Researcher: The target is a bacterial DinB-like domain-containing protein, and the binder is a nanobody of 119 residues.

Target sequence: MQEVLGRPHAQRLRHDLDEIRAELVQAVNELTPGGFDWAPRPDMRSCKQLLQEVGAMEALSRRWVTHRELPDWEATSQALGGEDAPSTLSALEGVRSETLEYLDRCTEEQLETPIPIPEEWRQYFEGTSEIEPEELLRWVARHEYYHVGQLNTYGFLRAANGGLQSGA

Starting design: QVQLVESGGGLVQAGGSLRLSCGASGTGSFIPLMGWYRQASGKQRELVASILFGFYIKYADSVKGRFTISRDNAKNTVYLQMNSLKPEDTAVYYCKAIAGLGASAETYWGQGTQVTVSS

Predicted structure:
């Protein structure tokens, strides 16, 4: 395990974000191009939609940490969706670069000092009114990794179904 | 529009178990939060358990260790395993979902399922 000097929380967050992103990219590459707009069922979200969710969650969380601003979810999500997997992943790298810039410049004290949860998000965090920036950005990593697992499963299901969507 | 359909309620003796399920239908929507609330006769509706994104879980203190929430995000289906049931758990149990995130988020409720725990 690499030793983390000076800013252990920021370095551990960066490490996890990087490793999870590598797994996301691999899952997407194995599923695409044919699976970019595909889902196992008509009522499930496609690979594209899951990538938009991943990027929007990071973008909103980072913007709140750095500016106490909460961008519009729909507009942010729509702006991240490209015509194909490479362009969509490129948009996600744009979002990631701002997160990494913050992690390169923040102090450990800033990461561990609780900030208010956005009013619009309090219903999701019942009983909690504050969160550490470290924990909120850790949630970004956990959320992304959950979808890595989903997309790997999509890949197995698509191969088993010959690439056809189930249902009408 | 999200429709929530609960199932699994019923009558059970104290110490018994029930499993509730709630499916969101008619949507490919982003639904970050799903959960369970309950309302006993003459009381306010209260949180039982919620799960955010399939991994961030909150429980009411009165059910910790006895109830377990879980979620299948691919199907937008949430489950509540209720063990060691007590007469105090008797209530109508409501499924809740929040679709979207931020200012445009919309909250949905199921019609409720009765859980009755006899002594």
């Amino acid at each position: 395990m690499q030793e983390v000097l000076g800013r252990p929380h920021a370095q551990r967050l960066r490490h996890d974000l990087d490793e999870i992103r590598a797994e996301l990219v691999q899952a997407v590459n194995e599923l695409t191009p044919g699976g970019f707009d595909w889902a196992p069922r008509p009522d499930m979200r496609s690979c594209k939609q899951l990538l938009q969710e991943v990027g929007a969650m990071e973008a909103l969380s980072r913007r709140w940490v750095t500016h106490r601003e909460l961008p519009d979810w729909e507009a942010t999500s729509q702006a991240l969706g490209g015509e194909d997997a490479p362009s969509t992943l490129s948009a996600l790298e744009g979002v990631r670069s701002e997160t990494l810039e913050y992690l390169d410049r923040c102090t450990e004290e800033q990461l561990e000092t609780p900030i208010p949860i956005p009013e619009e998000w309090r219903q999701y965090f019942e009983g909690t009114s504050e969160i550490e920036p470290e924990e909120l950005l850790r949630w970004v990593a956990r959320h992304e990794y959950y979808h890595v697992g989903q997309l790997n499963t999509y890949g197995f299901l698509r191969a088993a179904n010959g690439g056809l969507q189930s249902g009408a | 529009q999200v429709q929530l359909v609960e199932s699994g309620g019923g009558l059970v003796q104290a110490g018994g178990s029930l499993r509730l399920s709630c499916g969101a239908s008619g949507t490919g929507s982003f639904i970050p939060l799903m959960g369970w609330y309950r309302q006993a006769s003459g009381k306010q509706r209260e949180l039982v358990a919620s799960i955010l994104f399939g991994f961030y879980i909150k429980y009411a203190d009165s059910v910790k260790g006895r109830f377990t929430i879980s979620r299948d995000n691919a199907k937008n289906t949430v489950y509540l395993q209720m063990n060691s049931l007590k007469p105090e758990d008797t209530a109508v149990y409501y499924c809740k979902a929040i679709a979207g995130l931020g200012a445009s988020a919309e909250t949905y409720w199921g019609q409720g399922t009765q859980v009755t725990v006899s002594s």

How does this design sit on the target?

Modeller: All structures and binding effects here are computed, not measured. Numbering runs sequentially along each chain, with no antibody scheme. In the binder's CDR2, L52, F53, F55 and Y56 gather around target W139. Binder P32 and L33 in CDR1, and I98, G100 and L101 in CDR3, surround target Y124. Target E126 takes a hydrogen bond from binder Y37 and a salt bridge from binder K96, while the framework's N73 hydrogen-bonds to target Y146.

Researcher: Call the best design so far the template. Following G100->D/L101->F in CDR3, how does the binder compare with it?

Modeller: It is predicted to bind comparably, so the template stays. D100 keeps the backbone hydrogen bond to target Y124, and F101 meets the same target residues as the leucine: M57, W73, W121 and Y124. Binder G28 and L47 gain contacts with target D43 and E126 respectively, without a net benefit.

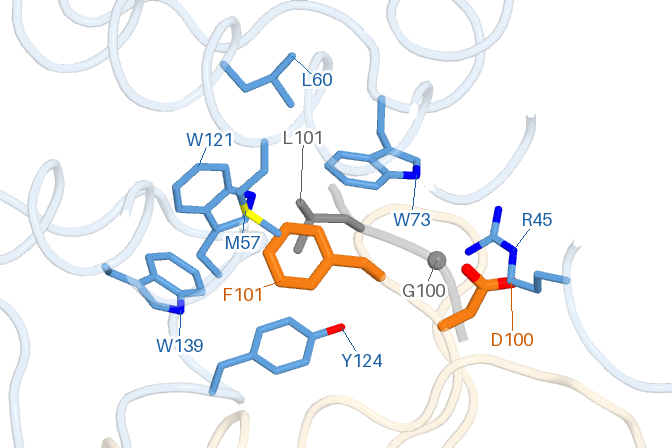
G100->D/L101->F near target M57, W73, W121 and Y124, with old side chains gray, new ones orange and target residues blue. Dashes in these pictures mark polar contacts in a single prediction; only those that persist from model to model count as bonds in the text.

Researcher: Would G102->Q, also in CDR3, make binding worse or better?

Modeller: Better, by prediction, and this becomes the template. The glycine only grazes the target. Glutamine lies against target L70 and W73 and hydrogen-bonds to W121 and the backbone of P71. Its length and amide probably let it fill unused space while finding polar partners, outweighing the contact binder L101 loses with target W121.

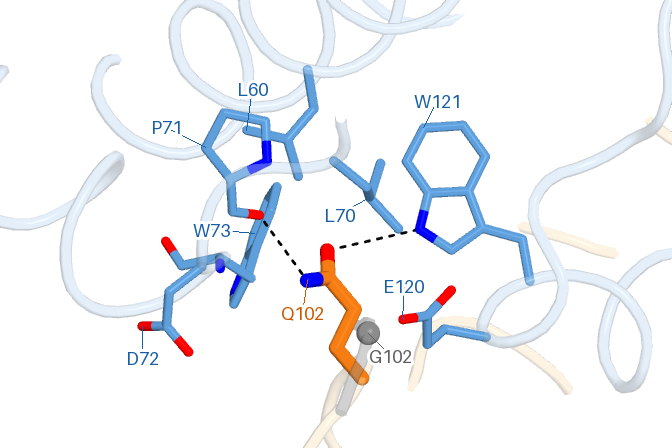
G102->Q among target L70, P71, W73 and W121.

Researcher: How does L101->R/Q102->I compare with the template in affinity?

Modeller: Its predicted affinity falls far short, and no reliable bound arrangement emerges. Arginine brings a charge where leucine rests on target W73 and Y124, and isoleucine cannot make glutamine's side-chain hydrogen bonds. Either could be responsible.

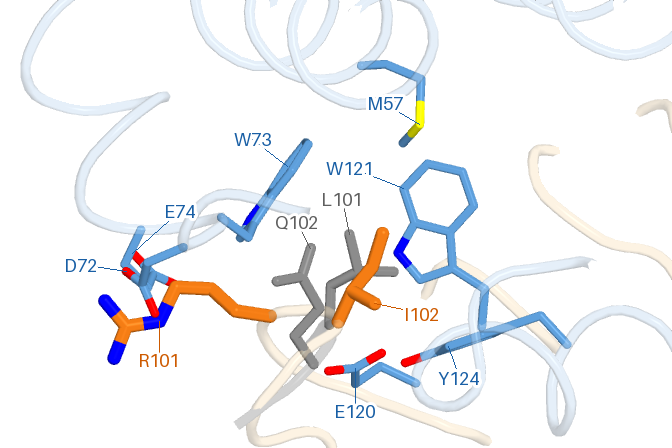
L101->R/Q102->I laid onto the template's pose, near target W73, W121 and Y124.

Researcher: Does I98->K in CDR3 improve complementarity at the interface?

Modeller: No, modelled binding worsens sharply, and the binder's placement becomes uncertain. Isoleucine sits against target Q123 and Y124. A flexible, charged lysine is probably a poor substitute for a branched hydrocarbon beside that ring.

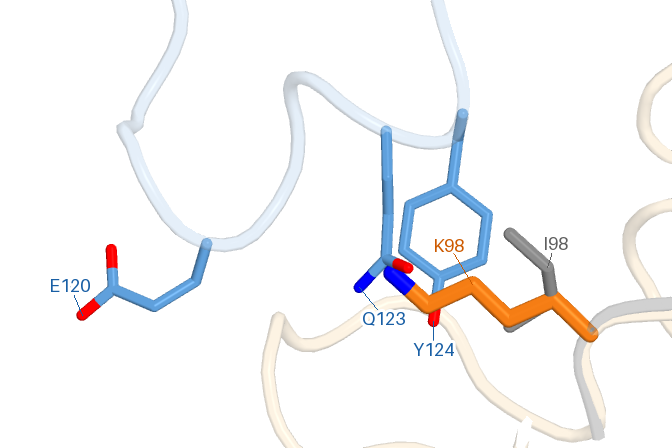
I98->K laid onto the template's pose, beside target E120, Q123 and Y124.

Researcher: Is it correct to say that G100->L outperforms the template?

Modeller: No, it is predicted to underperform badly, with no dependable pose. The glycine's backbone hydrogen-bonds to target Y124. Aspartate is tolerated here in the first step, on another background, so glycine is not indispensable. Leucine's greater bulk may crowd the loop.

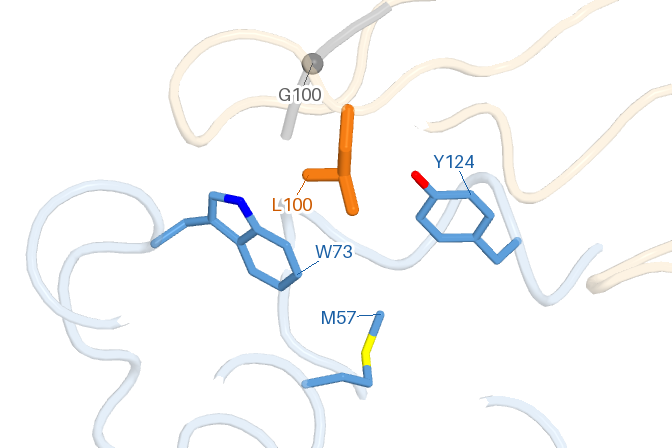
G100->L near target M57, W73 and Y124.

Researcher: What does I98->L/A105->D, both in CDR3, do to affinity?

Modeller: It greatly reduces predicted affinity and leaves the pose unresolved. In the template, I98 rests on target Q123 and Y124, while A105 just brushes them. Altered branching or the new charge could disturb that fit, but this step cannot separate them.

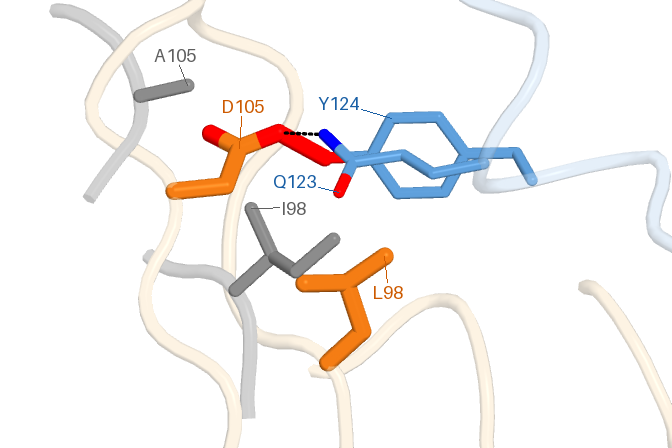
I98->L/A105->D beside target Q123 and Y124.

Researcher: Following Y56->K in CDR2, how does binding compare?

Modeller: The variant is predicted to bind worse. The template's tyrosine lies on target F125, whereas lysine lies on W139, and binder Q102 loses its hydrogen bond to target W121. A ring may suit this aromatic patch better than a charged chain.

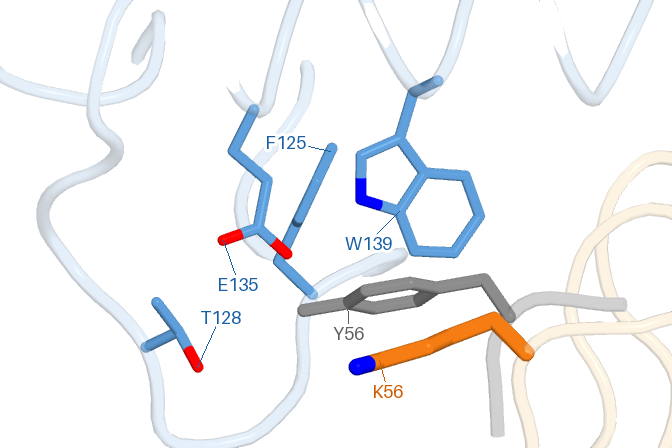
Y56->K near target F125, T128, E135 and W139.

Researcher: Would P32->E in CDR1 make the binder worse or better?

Modeller: Much worse in the prediction, which cannot place it with confidence. Proline contacts target Y124 and restricts the loop's backbone. Glutamate may both loosen the loop and put a charge against the ring.

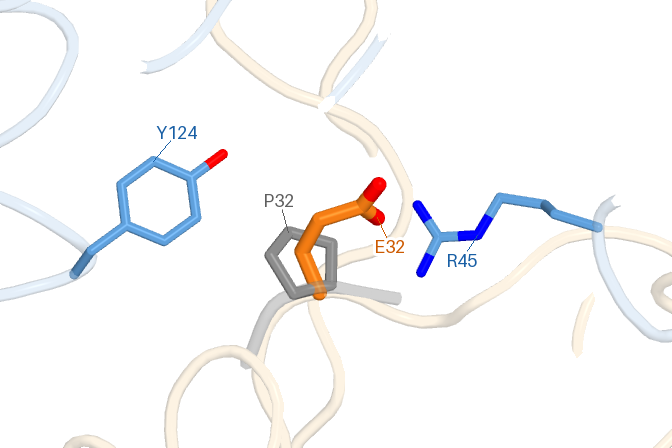
P32->E with target R45 and Y124.

Researcher: How does F55->L in CDR2 compare in affinity?

Modeller: It is expected to fall short of the template. Phenylalanine touches target W139, R142, H143 and Y146. Leucine keeps all but Y146, and the hydrogen bond from binder Q102 to target W121 also disappears. Those losses may account for the drop.

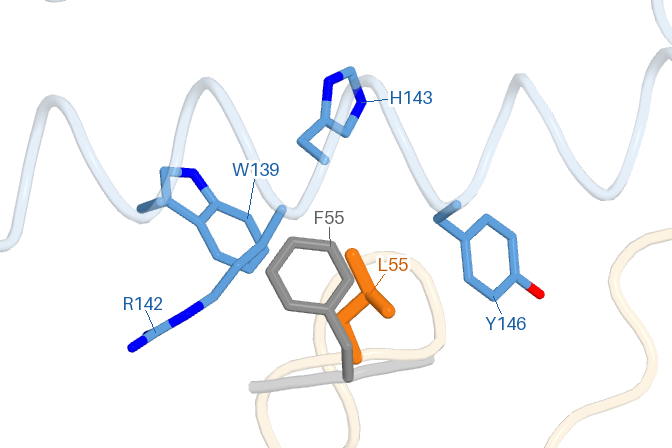
F55->L against target W139, R142, H143 and Y146.

Researcher: Does F53->L/G100->A, spanning CDR2 and CDR3, improve complementarity?

Modeller: No, computed binding is far worse, with no trustworthy pose. In the template, F53 nestles against target M57, W139 and H143, and G100 bonds to target Y124. Removing the ring could leave a gap, and the added methyl could strain CDR3, but neither mutation is isolated.

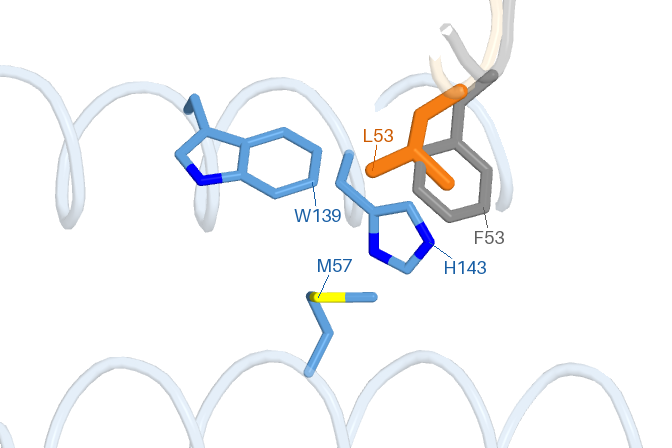
F53->L laid onto the template's pose, with target M57, W139 and H143.

Researcher: Is it correct that L101->F alone outperforms the template?

Modeller: Yes, it does in the prediction, and it is carried forward. With Q102 present, leucine reaches target W73 and Y124, while phenylalanine also reaches M57 and W121. The larger ring plausibly fills this aromatic pocket better. Other contacts shift too: binder Q102 settles against target W121, and binder F53 trades target M57 and W139 for Y146.

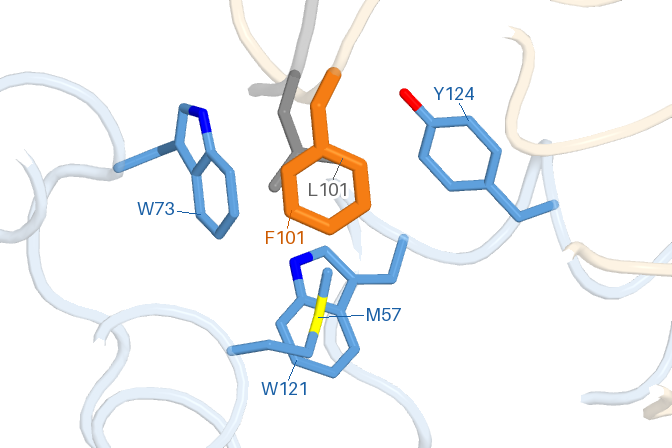
L101->F among target M57, W73, W121 and Y124.

Researcher: What does A105->V do to affinity?

Modeller: It reduces predicted affinity steeply. Both side chains only skim target Q123 and Y124, so the local contacts don't explain it. Several others rearrange, including the loss of a backbone hydrogen bond from binder Q102 to target Y124, so the effect may be indirect.

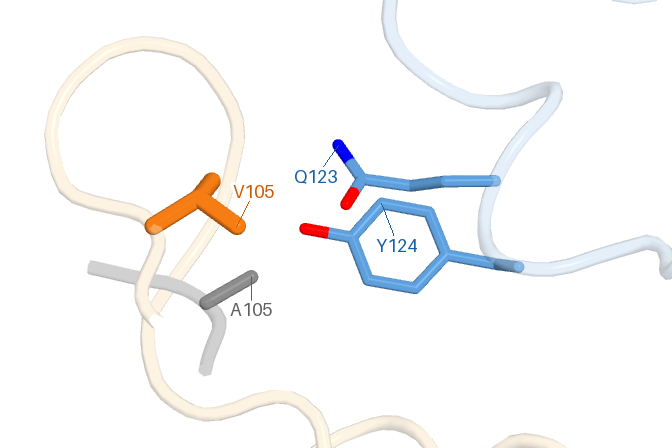
A105->V beside target Q123 and Y124.

Researcher: Following S29->T in CDR1, how does the binder compare?

Modeller: Modelled binding is comparable, and the template stays. Serine has no consistent target contact in this template, and threonine only grazes target R45, so the extra methyl seems to add little.

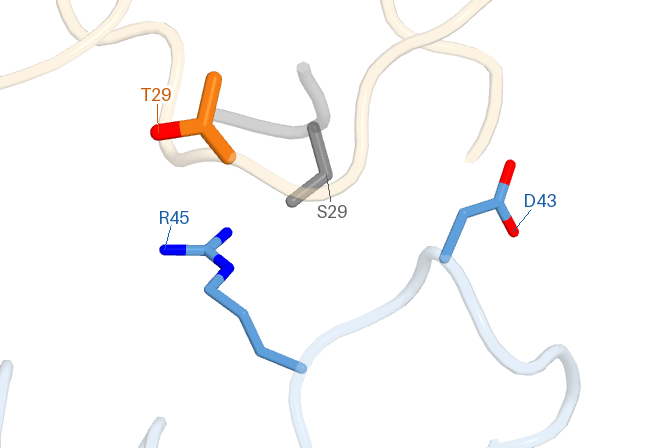
S29->T near target D43 and R45.

Researcher: Would F30->V, next along CDR1, be worse or better?

Modeller: Neither, by prediction, so F30 remains. The ring contacts target E53, and valine contacts both E53 and R45. A smaller hydrophobic side chain apparently suffices.

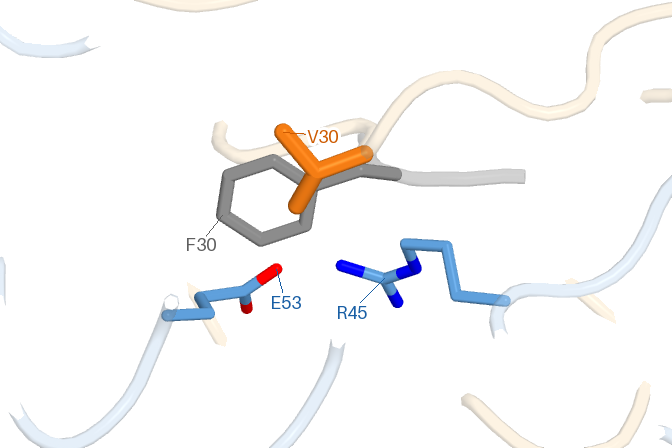
F30->V with target R45 and E53.

Researcher: How does F55->V compare in affinity?

Modeller: It is predicted to match the template closely and is not kept. In this template F55 only brushes target R142, while valine contacts W139, R142, H143 and Y146, with gains and losses elsewhere. Leucine's poorer result comes from a different template, so no simple size rule follows.

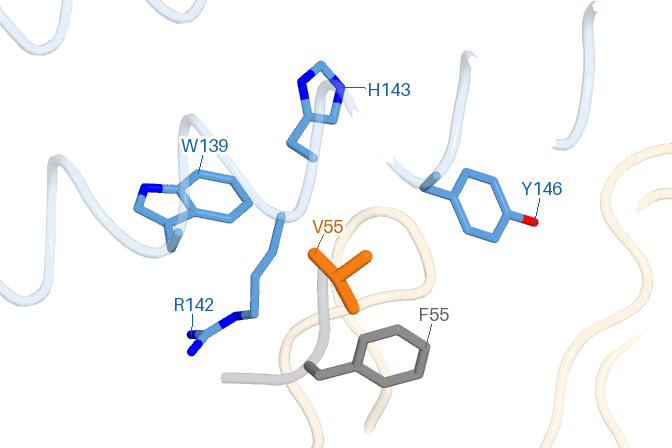
F55->V against target W139, R142, H143 and Y146.

Researcher: Does F101->E improve complementarity?

Modeller: No, predicted binding worsens greatly, and no convincing pose remains. The mutation removes the ring from among target M57, W73, W121 and Y124. Burying a carboxylate in that largely nonpolar pocket is probably costly, because it must shed water.

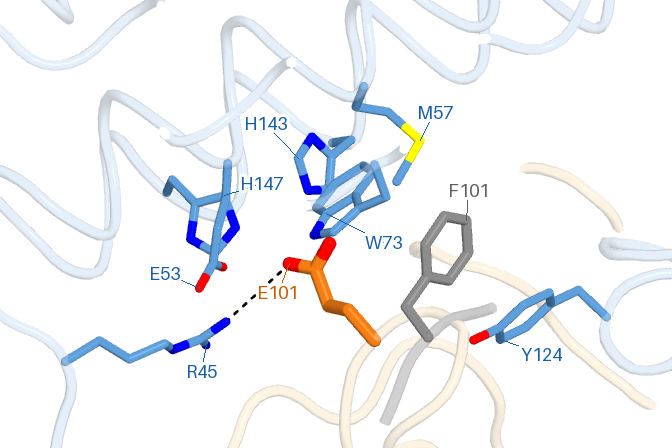
F101->E near target E53, M57, W73 and Y124.

Researcher: Is it correct that G28->D/L33->Y in CDR1 outperforms the template?

Modeller: Yes, it is predicted to, and it becomes the template. Y33 keeps leucine's contacts with target Y124 and E126 and adds a hydrogen bond to E126. Binder F53 regains target M57 and W139, although binder P32 loses target Y124. Position 28 has no consistent contact before or after. That makes tyrosine the likelier contributor, but no variant separates the two.

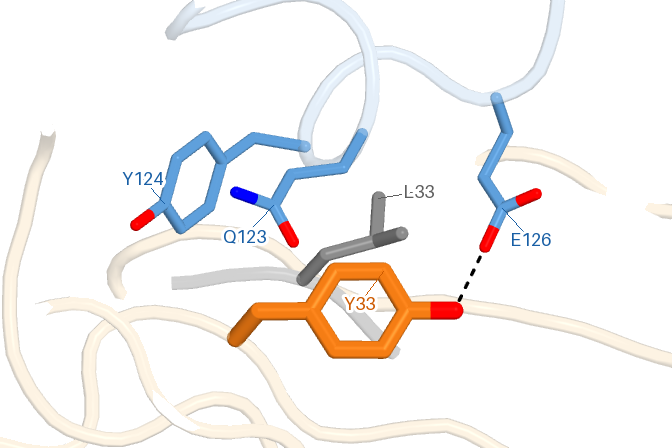
L33->Y beside target Q123, Y124 and E126.

Researcher: What does Y56->H do to affinity?

Modeller: It leaves predicted affinity about the same, so Y56 stays. Histidine keeps the contact with target F125 and adds packing and a hydrogen bond with W139. This fits the idea that a ring suits the position, and shows that extra contacts need not bring a gain.

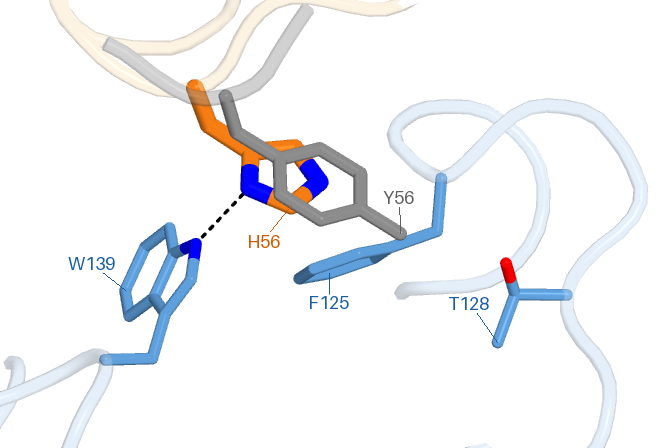
Y56->H near target F125, T128 and W139.

Researcher: Which design is best overall?

Modeller: The one carrying G28->D/L33->Y/L101->F/G102->Q. It is predicted to bind far better than the start, though confidence in its interface is only moderate.

Final design: QVQLVESGGGLVQAGGSLRLSCGASGTDSFIPYMGWYRQASGKQRELVASILFGFYIKYADSVKGRFTISRDNAKNTVYLQMNSLKPEDTAVYYCKAIAGFQASAETYWGQGTQVTVSS

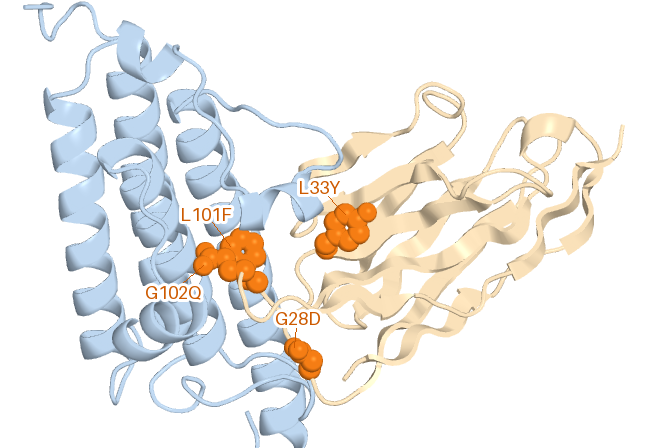
The whole final complex, with the target pale blue, the binder pale orange and side chains that differ from the start as orange spheres.

Researcher: What does this target want from a binder?

Modeller: The predictions favor covering its aromatic surface and adding hydrogen bonds around it. In CDR3, that means phenylalanine at 101 among target M57, W73, W121 and Y124, glutamine at 102 reaching target P71 and W121, and isoleucine at 98. The best design also meets target E126 with binder Y33, Y37 and K96, and covers target W139 with binder L52, F53 and F55. A ring seems preferable at binder position 56, while 29 and 30 tolerate modest changes, and 55 gives mixed results.

On the binder, the predictions disfavor lysine at 56 or 98, glutamate at 32 or 101, leucine at 100 and valine at 105. Near target Y124, new charge or bulk is a risk, even at a position that hardly contacts the target.